# Tuning a minibinder against a DUF2796 protein

The target is a DUF2796 domain-containing protein from Roseobacteraceae.

Target sequence: MKVTVLTAFALSAAGAALAQDMHQHDAHVHGRGALDIAVEGENILMELRAPGADIVGFEYPAREIEEKAAVAVALNLLSNPEDLFVLDAAAGCGFVAAEAELHGKKTQDDAQERDDDDKTELADSAEAGGHSEFHAEFVLSCDHIERLKTISLNYFKAFERAEALEVQAISDKGSFSAELTRDAPVLKLEGRI

Starting binder: MKFFVILLFDGNEYELHRDLTLDEVLEILEEGGLAIVIEADEDEDEDDDDYDDFDMKMIRDPNKNLYMAEVTYGDRTYRSVYRNGENTFQRVR

The two are predicted to dock like this:
């Protein structure tokens, strides 16, 4: 009896956490974005994913010109990452590439619609009209990456609807995760990259 | 055919120009700055599926002072390029 509880729960918790991370990272939770960081030599690769609700305040397809303008403004902000992320000057880092895009996701496939027609409640999630997601990628080159101790975010000032970023970082020293919030917008890298 | 132009500035500043002819678009592009050209929808109720295909992508190369934006509606893609203070736009698909 004791062995069953410990072994099954530990393995289930690890597997369940990974599955939930995939679903939670799918821009499903408003107010929460994801920031993935890979350190490779003197380079840093960053990937930001955020729900449309966090960035422009809606997740339905942009139809009115004002909504399309909001998307354009947001992509312009995301394409200037030096205004969103502040790195230690001593590390000599510069952004050498930035790419930002919005994907208007189509709703689910039609086959699932048939099975859900009776009174299936999944219409609420499909009724959300799709789930737009902003996706940005950045490349940094650093002269002295070993001097990089923190990354401070202006992200929450730029996108006032964003509440948190879940950070996953990897380097040759291993991996770690952190949660950044509006009140704690500083990623500590010292000893971890 | 009518157009919108979104002129993008530093931070979150922009100007929206509405109901432009192509000649008016070209005049705005000659003034410079990063511009996104959007073809006006003739009838919003005509085909709601076209709104589901609106996508936009922006690419920046700071070393070349280059911004590029691509806007997609259904099977149409327009590209705007801002380089060295000048704008161009073209239909690429």

All structures and shifts in binding here come from prediction, not measurement.

## Leu8→Asn

Q: In the starting binder, the first baseline, strand 1 residue Leu8 rests against the target's helical Ala72, Val73 and Asn76. Predict the consequence of Leu8→Asn for target engagement.

A: Probably far weaker engagement, so the baseline stands. Asn8 makes no lasting contact, the binder shifts, and its Phe9 loses a backbone hydrogen bond to target Asn76. A polar amide likely suits this mostly nonpolar patch poorly.

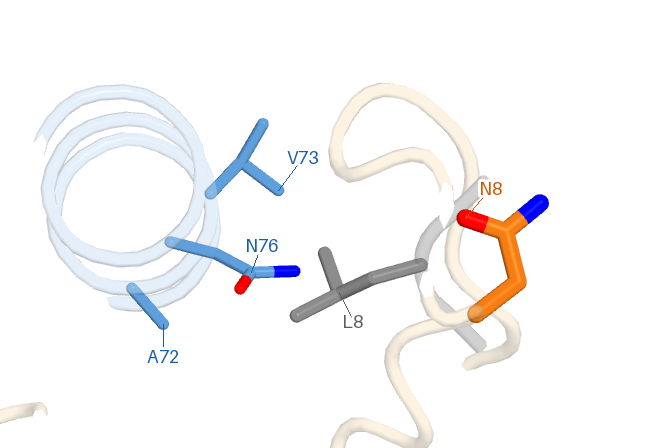
Leu8→Asn (old side chain gray, new orange) beside target Ala72, Val73 and Asn76 (blue). Each close-up shows one of several predicted models, with close polar atoms joined by dashes; some don't hold up in repeat predictions, and the text doesn't count them.

## Asp41→Arg

Q: Binder loop residue Asp41 has no stable target contact. Asp41→Arg: keep or toss, binding-wise?

A: Either. Predicted binding is about the same, and Asp41 stays. Arginine also finds no partner, which may explain why reversing the charge matters little.

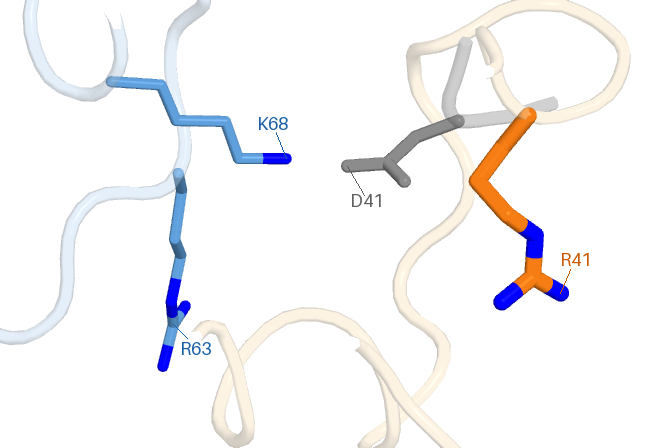
Asp41→Arg with target Arg63 and Lys68.

## Leu16→Ile, Arg18→Gln, Asp53→Glu

Q: Binder Leu16, on strand 2, touches target Ile65. In the binder's loops, Arg18 forms a salt bridge with target Glu66, while Asp53 has no steady partner. Sort this mutant: stronger binder, weaker binder, or no change.

A: Weaker binder, by prediction, so it is dropped. Ile16 touches target Ile65 and Ala69 and hydrogen-bonds to Thr4, Gln18 bonds to target Lys2 and Thr4, and Glu53 stays free. Losing the salt bridge and binder Phe9's backbone bond may hurt, but this mutant isolates no single change.

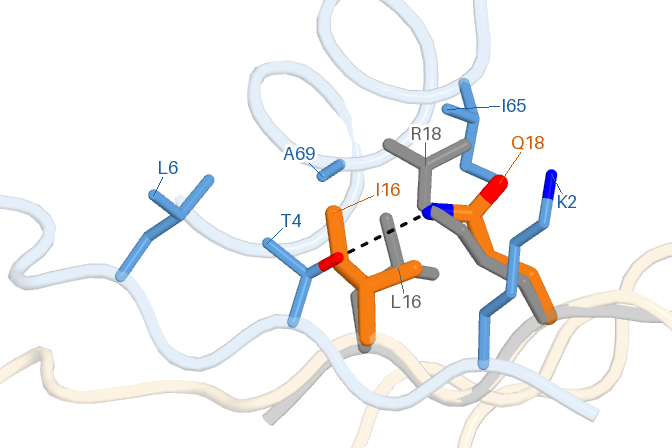
Leu16→Ile and Arg18→Gln near target Lys2, Thr4, Ile65 and Ala69, with the old binder overlaid on the new pose.

## Arg60→His

Q: Binder Arg60, on strand 4, hydrogen-bonds to target Ser79 and Asn80, forms a salt bridge with Glu82, and pairs backbones with Ala98. Determine whether Arg60→His retains, exceeds, or falls short of baseline binding.

A: It is predicted to exceed it and becomes the baseline. His60 keeps the Ser79 and Ala98 contacts but gives up Asn80 and Glu82. A compact ring may fit more comfortably, though the contacts alone do not explain the gain.

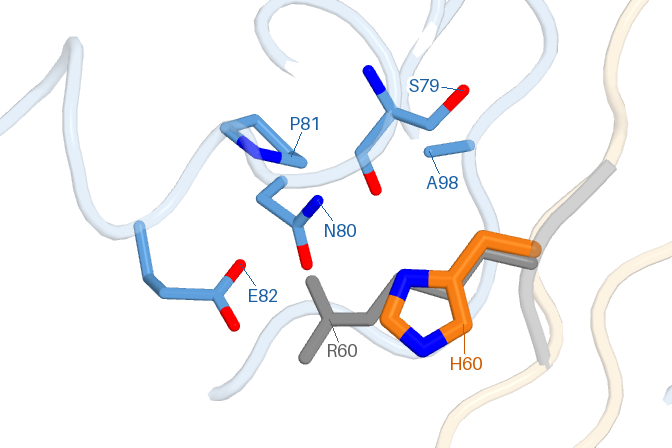
Arg60→His among target Ser79, Asn80, Glu82 and Ala98.

## Asp55→Asn

Q: Binder Asp55, on strand 4, touches target His103 and hydrogen-bonds to the Gly104 backbone. Predict how Asp55→Asn affects engagement.

A: Probably no change in engagement, and Asp55 stays. Asn55 only grazes target Leu102, suggesting that the old contacts contribute little.

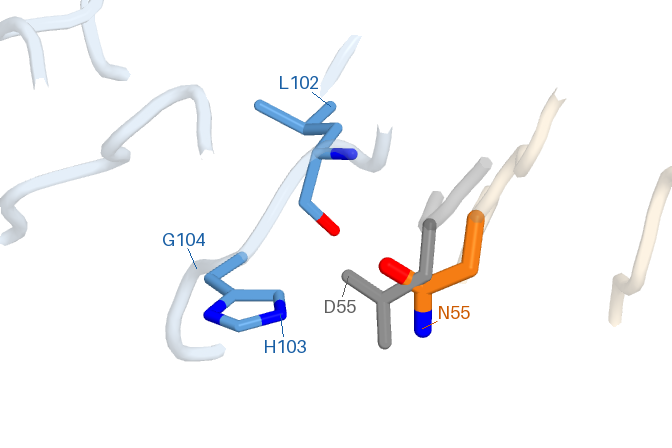
Asp55→Asn beside target Leu102, His103 and Gly104.

## Glu42→Asp

Q: Binder loop residue Glu42 makes no lasting target contact. Glu42→Asp: keep or toss?

A: Either. Modelled binding is essentially unaffected, so the baseline holds. The shorter acid likewise appears too distant to matter.

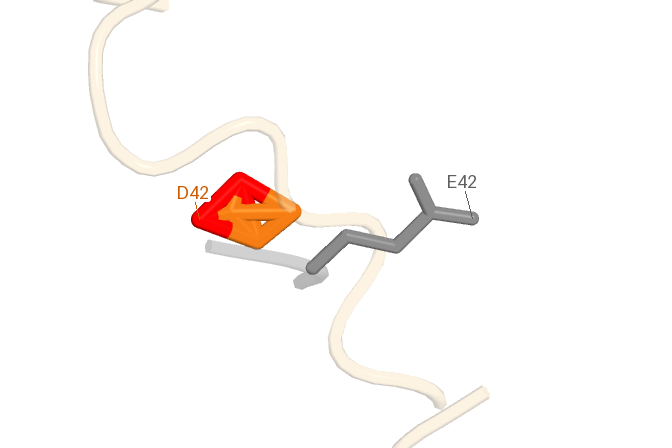
Glu42→Asp, with no target residue near enough to draw.

## Phe4→Asp, Ile36→Leu, His60→Tyr

Q: Binder Phe4 (strand 1) lies against target Ile65, Ile36 (strand 3) grazes target Ala72, and His60 bonds to target Ser79 and Ala98. Which bin fits this mutant: stronger, weaker, or no change?

A: A far weaker predicted binder, and it is discarded. Asp4 and Leu36 keep the same neighbors, while Tyr60 retains the Ala98 bond but loses the one to Ser79. That loss, or placing a charge against nonpolar Ile65, could be responsible.

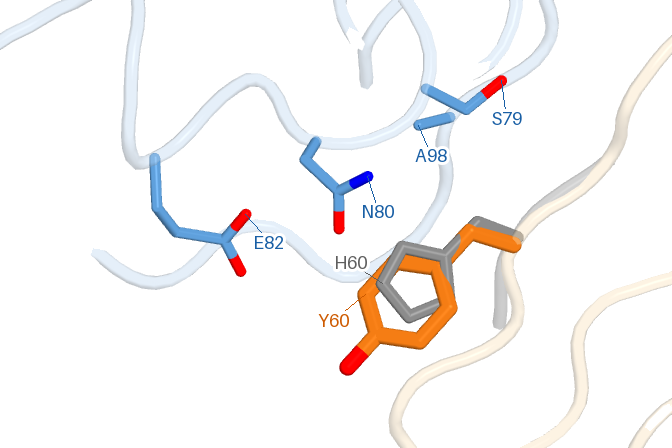
His60→Tyr among target Ser79, Asn80, Glu82 and Ala98.

## Phe4→His

Q: Binder Phe4 leans on the target helix at Ile65. Does Phe4→His retain, exceed, or fall short of baseline binding?

A: It falls far short in the prediction, so Phe4 stays. The mutant cannot be placed reliably on the target, leaving its contacts unknown. A more polar ring may cover Ile65 less well in this design.

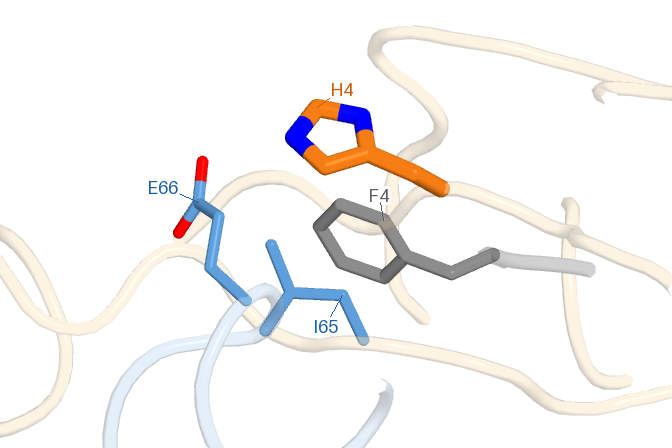
Phe4→His near target Ile65 and Glu66, with the mutant overlaid on the earlier pose.

## Glu31→Gln, Met58→Ile, Tyr73→Gln

Q: Binder Met58 (strand 4) contacts target Leu75, Asn76 and Ser79 and pairs backbones with Ala100. Binder Glu31 (helix 1) and Tyr73 (strand 5) lack steady target contacts. Predict the consequence of these changes for engagement.

A: Probably stronger engagement, and all three enter the baseline. Ile58 preserves methionine's contacts, Gln31 stays free, and Gln73 brushes target Lys68. Isoleucine's preference for strands might help, but no change can be credited separately.

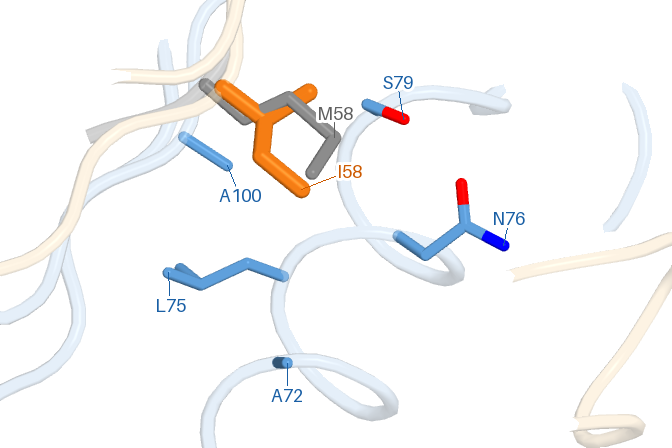
Met58→Ile beside target Leu75, Asn76, Ser79 and Ala100.

## Asp52→Phe

Q: Binder loop residue Asp52 has no regular target partner. Asp52→Phe: keep or toss?

A: Either. Expected binding barely moves, and Asp52 stays. Phe52 reaches target Pro61 while binder Tyr51 leaves target Arg63, possibly an even trade.

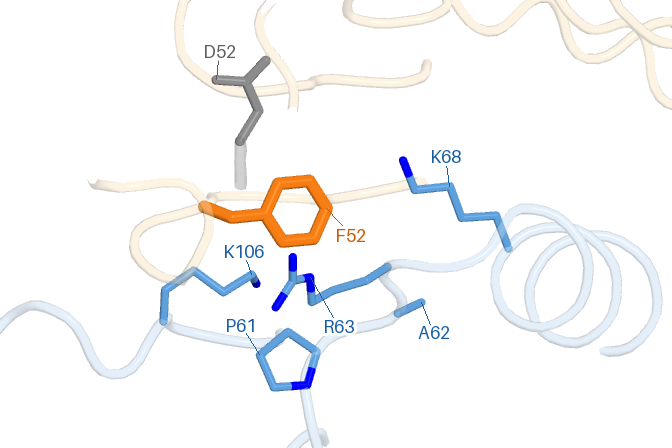
Asp52→Phe near target Pro61, Ala62 and Arg63.

## Met56→Ala

Q: Binder Met56, on strand 4, nestles against target Val71, Ala72 and Leu75 and pairs backbones with Leu102. Sort Met56→Ala: stronger, weaker, or no change.

A: No appreciable change is predicted, and Met56 stays. Ala56 loses the packing but keeps the backbone bond, and binder Gln73 gains a hydrogen bond to target Lys68. The backbone may matter more here than the side chain.

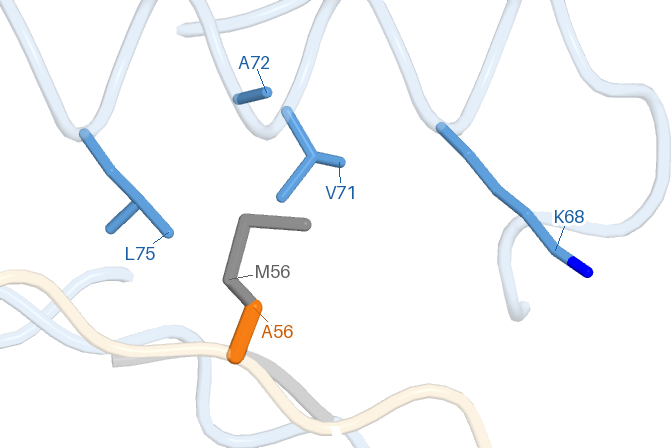
Met56→Ala facing target Lys68, Val71, Ala72 and Leu75.

## Phe4→His, Asn12→Gly, Tyr51→Asp

Q: Binder Phe4 touches target Ile65. In the binder's loops, Asn12 grazes target Val73 and Leu77, and Tyr51 meets target Arg63. Determine whether this mutant retains, exceeds, or falls short of baseline binding.

A: It retains it, as modelled, and is not adopted. His4 touches Ile65, Gly12 keeps the glancing contacts, and Asp51 loses Arg63. The contacts do not explain why His4 is now tolerated; the newer baseline or the accompanying changes may compensate.

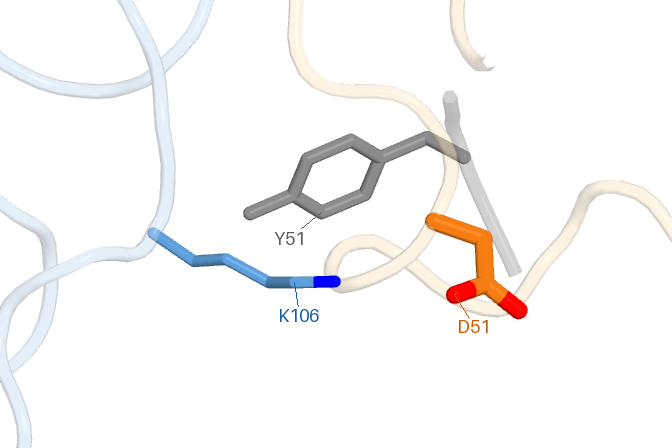
Tyr51→Asp near target Lys106, with the old binder overlaid on the new pose.

## Asn12→Gly, Tyr14→His, Glu42→Asp

Q: Binder Tyr14, on strand 2, rests on target Val73. Binder Asn12 skims target Val73 and Leu77, while Glu42 is free. Predict this mutant's engagement.

A: Probably no change, so the baseline remains. All three positions keep their contact patterns, and binder Gln73 gains a bond to target Lys68. A smaller ring seems sufficient at position 14.

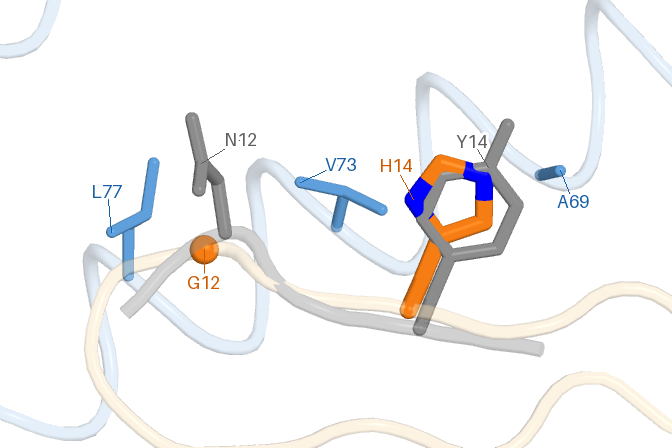
Tyr14→His and Asn12→Gly beside target Ala69, Val73 and Leu77.

## Lys57→Arg, Ile58→Leu, Ile59→Leu

Q: On binder strand 4, Lys57 forms a salt bridge with target Glu99 and touches Glu101. Ile58 meets target Leu75, Asn76, Ser79 and Ala100, and Ile59 touches target Glu99. Keep or toss these changes?

A: Either. Computed binding is similar, and the baseline stands. Arg57 and Leu58 reproduce the old contacts, while Leu59 only brushes target Ala98 and Glu99. Conserving charge and hydrophobicity likely preserves the fit.

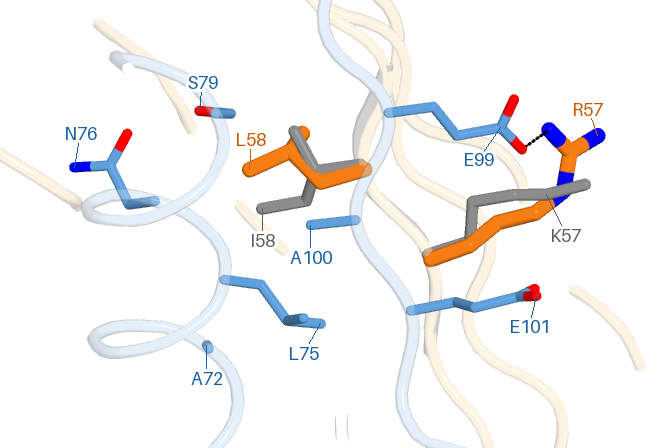
Ile58→Leu and Lys57→Arg near target Leu75, Asn76, Ser79, Glu99 and Glu101.

## Leu16→Ile

Q: Binder Leu16 sits against target Ile65. Sort Leu16→Ile alone: stronger, weaker, or no change.

A: No real change is predicted, and Leu16 stays. Ile16 adds target Ala69, perhaps offsetting the loss of binder Phe9's backbone bond. This hints that the earlier setback involved Arg18→Gln or Asp53→Glu, although the baseline differs.

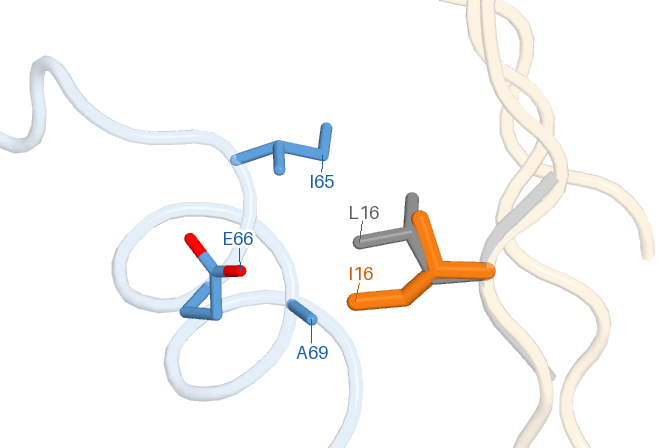
Leu16→Ile near target Ile65, Glu66 and Ala69, with the old binder overlaid on the new pose.

## The resulting design

The best design carries Glu31→Gln, Met58→Ile, Arg60→His and Tyr73→Gln, and is predicted to bind far better than the start.

Final sequence: MKFFVILLFDGNEYELHRDLTLDEVLEILEQGGLAIVIEADEDEDEDDDDYDDFDMKIIHDPNKNLYMAEVTQGDRTYRSVYRNGENTFQRVR

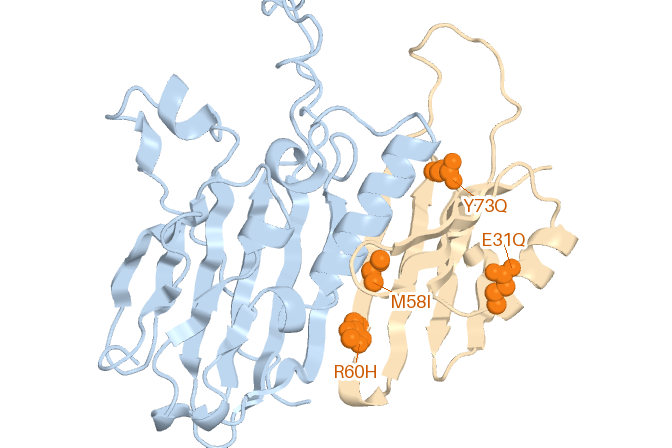
The final complex, with the target pale blue, the binder pale orange and changed side chains as orange spheres.

## What this target wants

The predictions favor nonpolar cover for the target helix around Ile65, Ala69, Ala72 and Val73, supplied by binder Phe4, Ile6, Leu8, Tyr14 and Leu16. They also favor backbone pairing of binder positions 56, 58 and 60 with target Leu102, Ala100 and Ala98. Position 56 tolerates alanine, 58 accepts isoleucine or leucine, and 60 does better with histidine than arginine. Positive side chains at binder positions 18 and 57 complement target Glu66 and Glu99, though neither charge is tested in isolation.

The predictions argue against asparagine at binder position 8 and flag polar or charged residues at 4 as risky, with histidine tolerated in only one of two settings. The changes tried at loop positions 41, 42 and 52 offer little expected gain.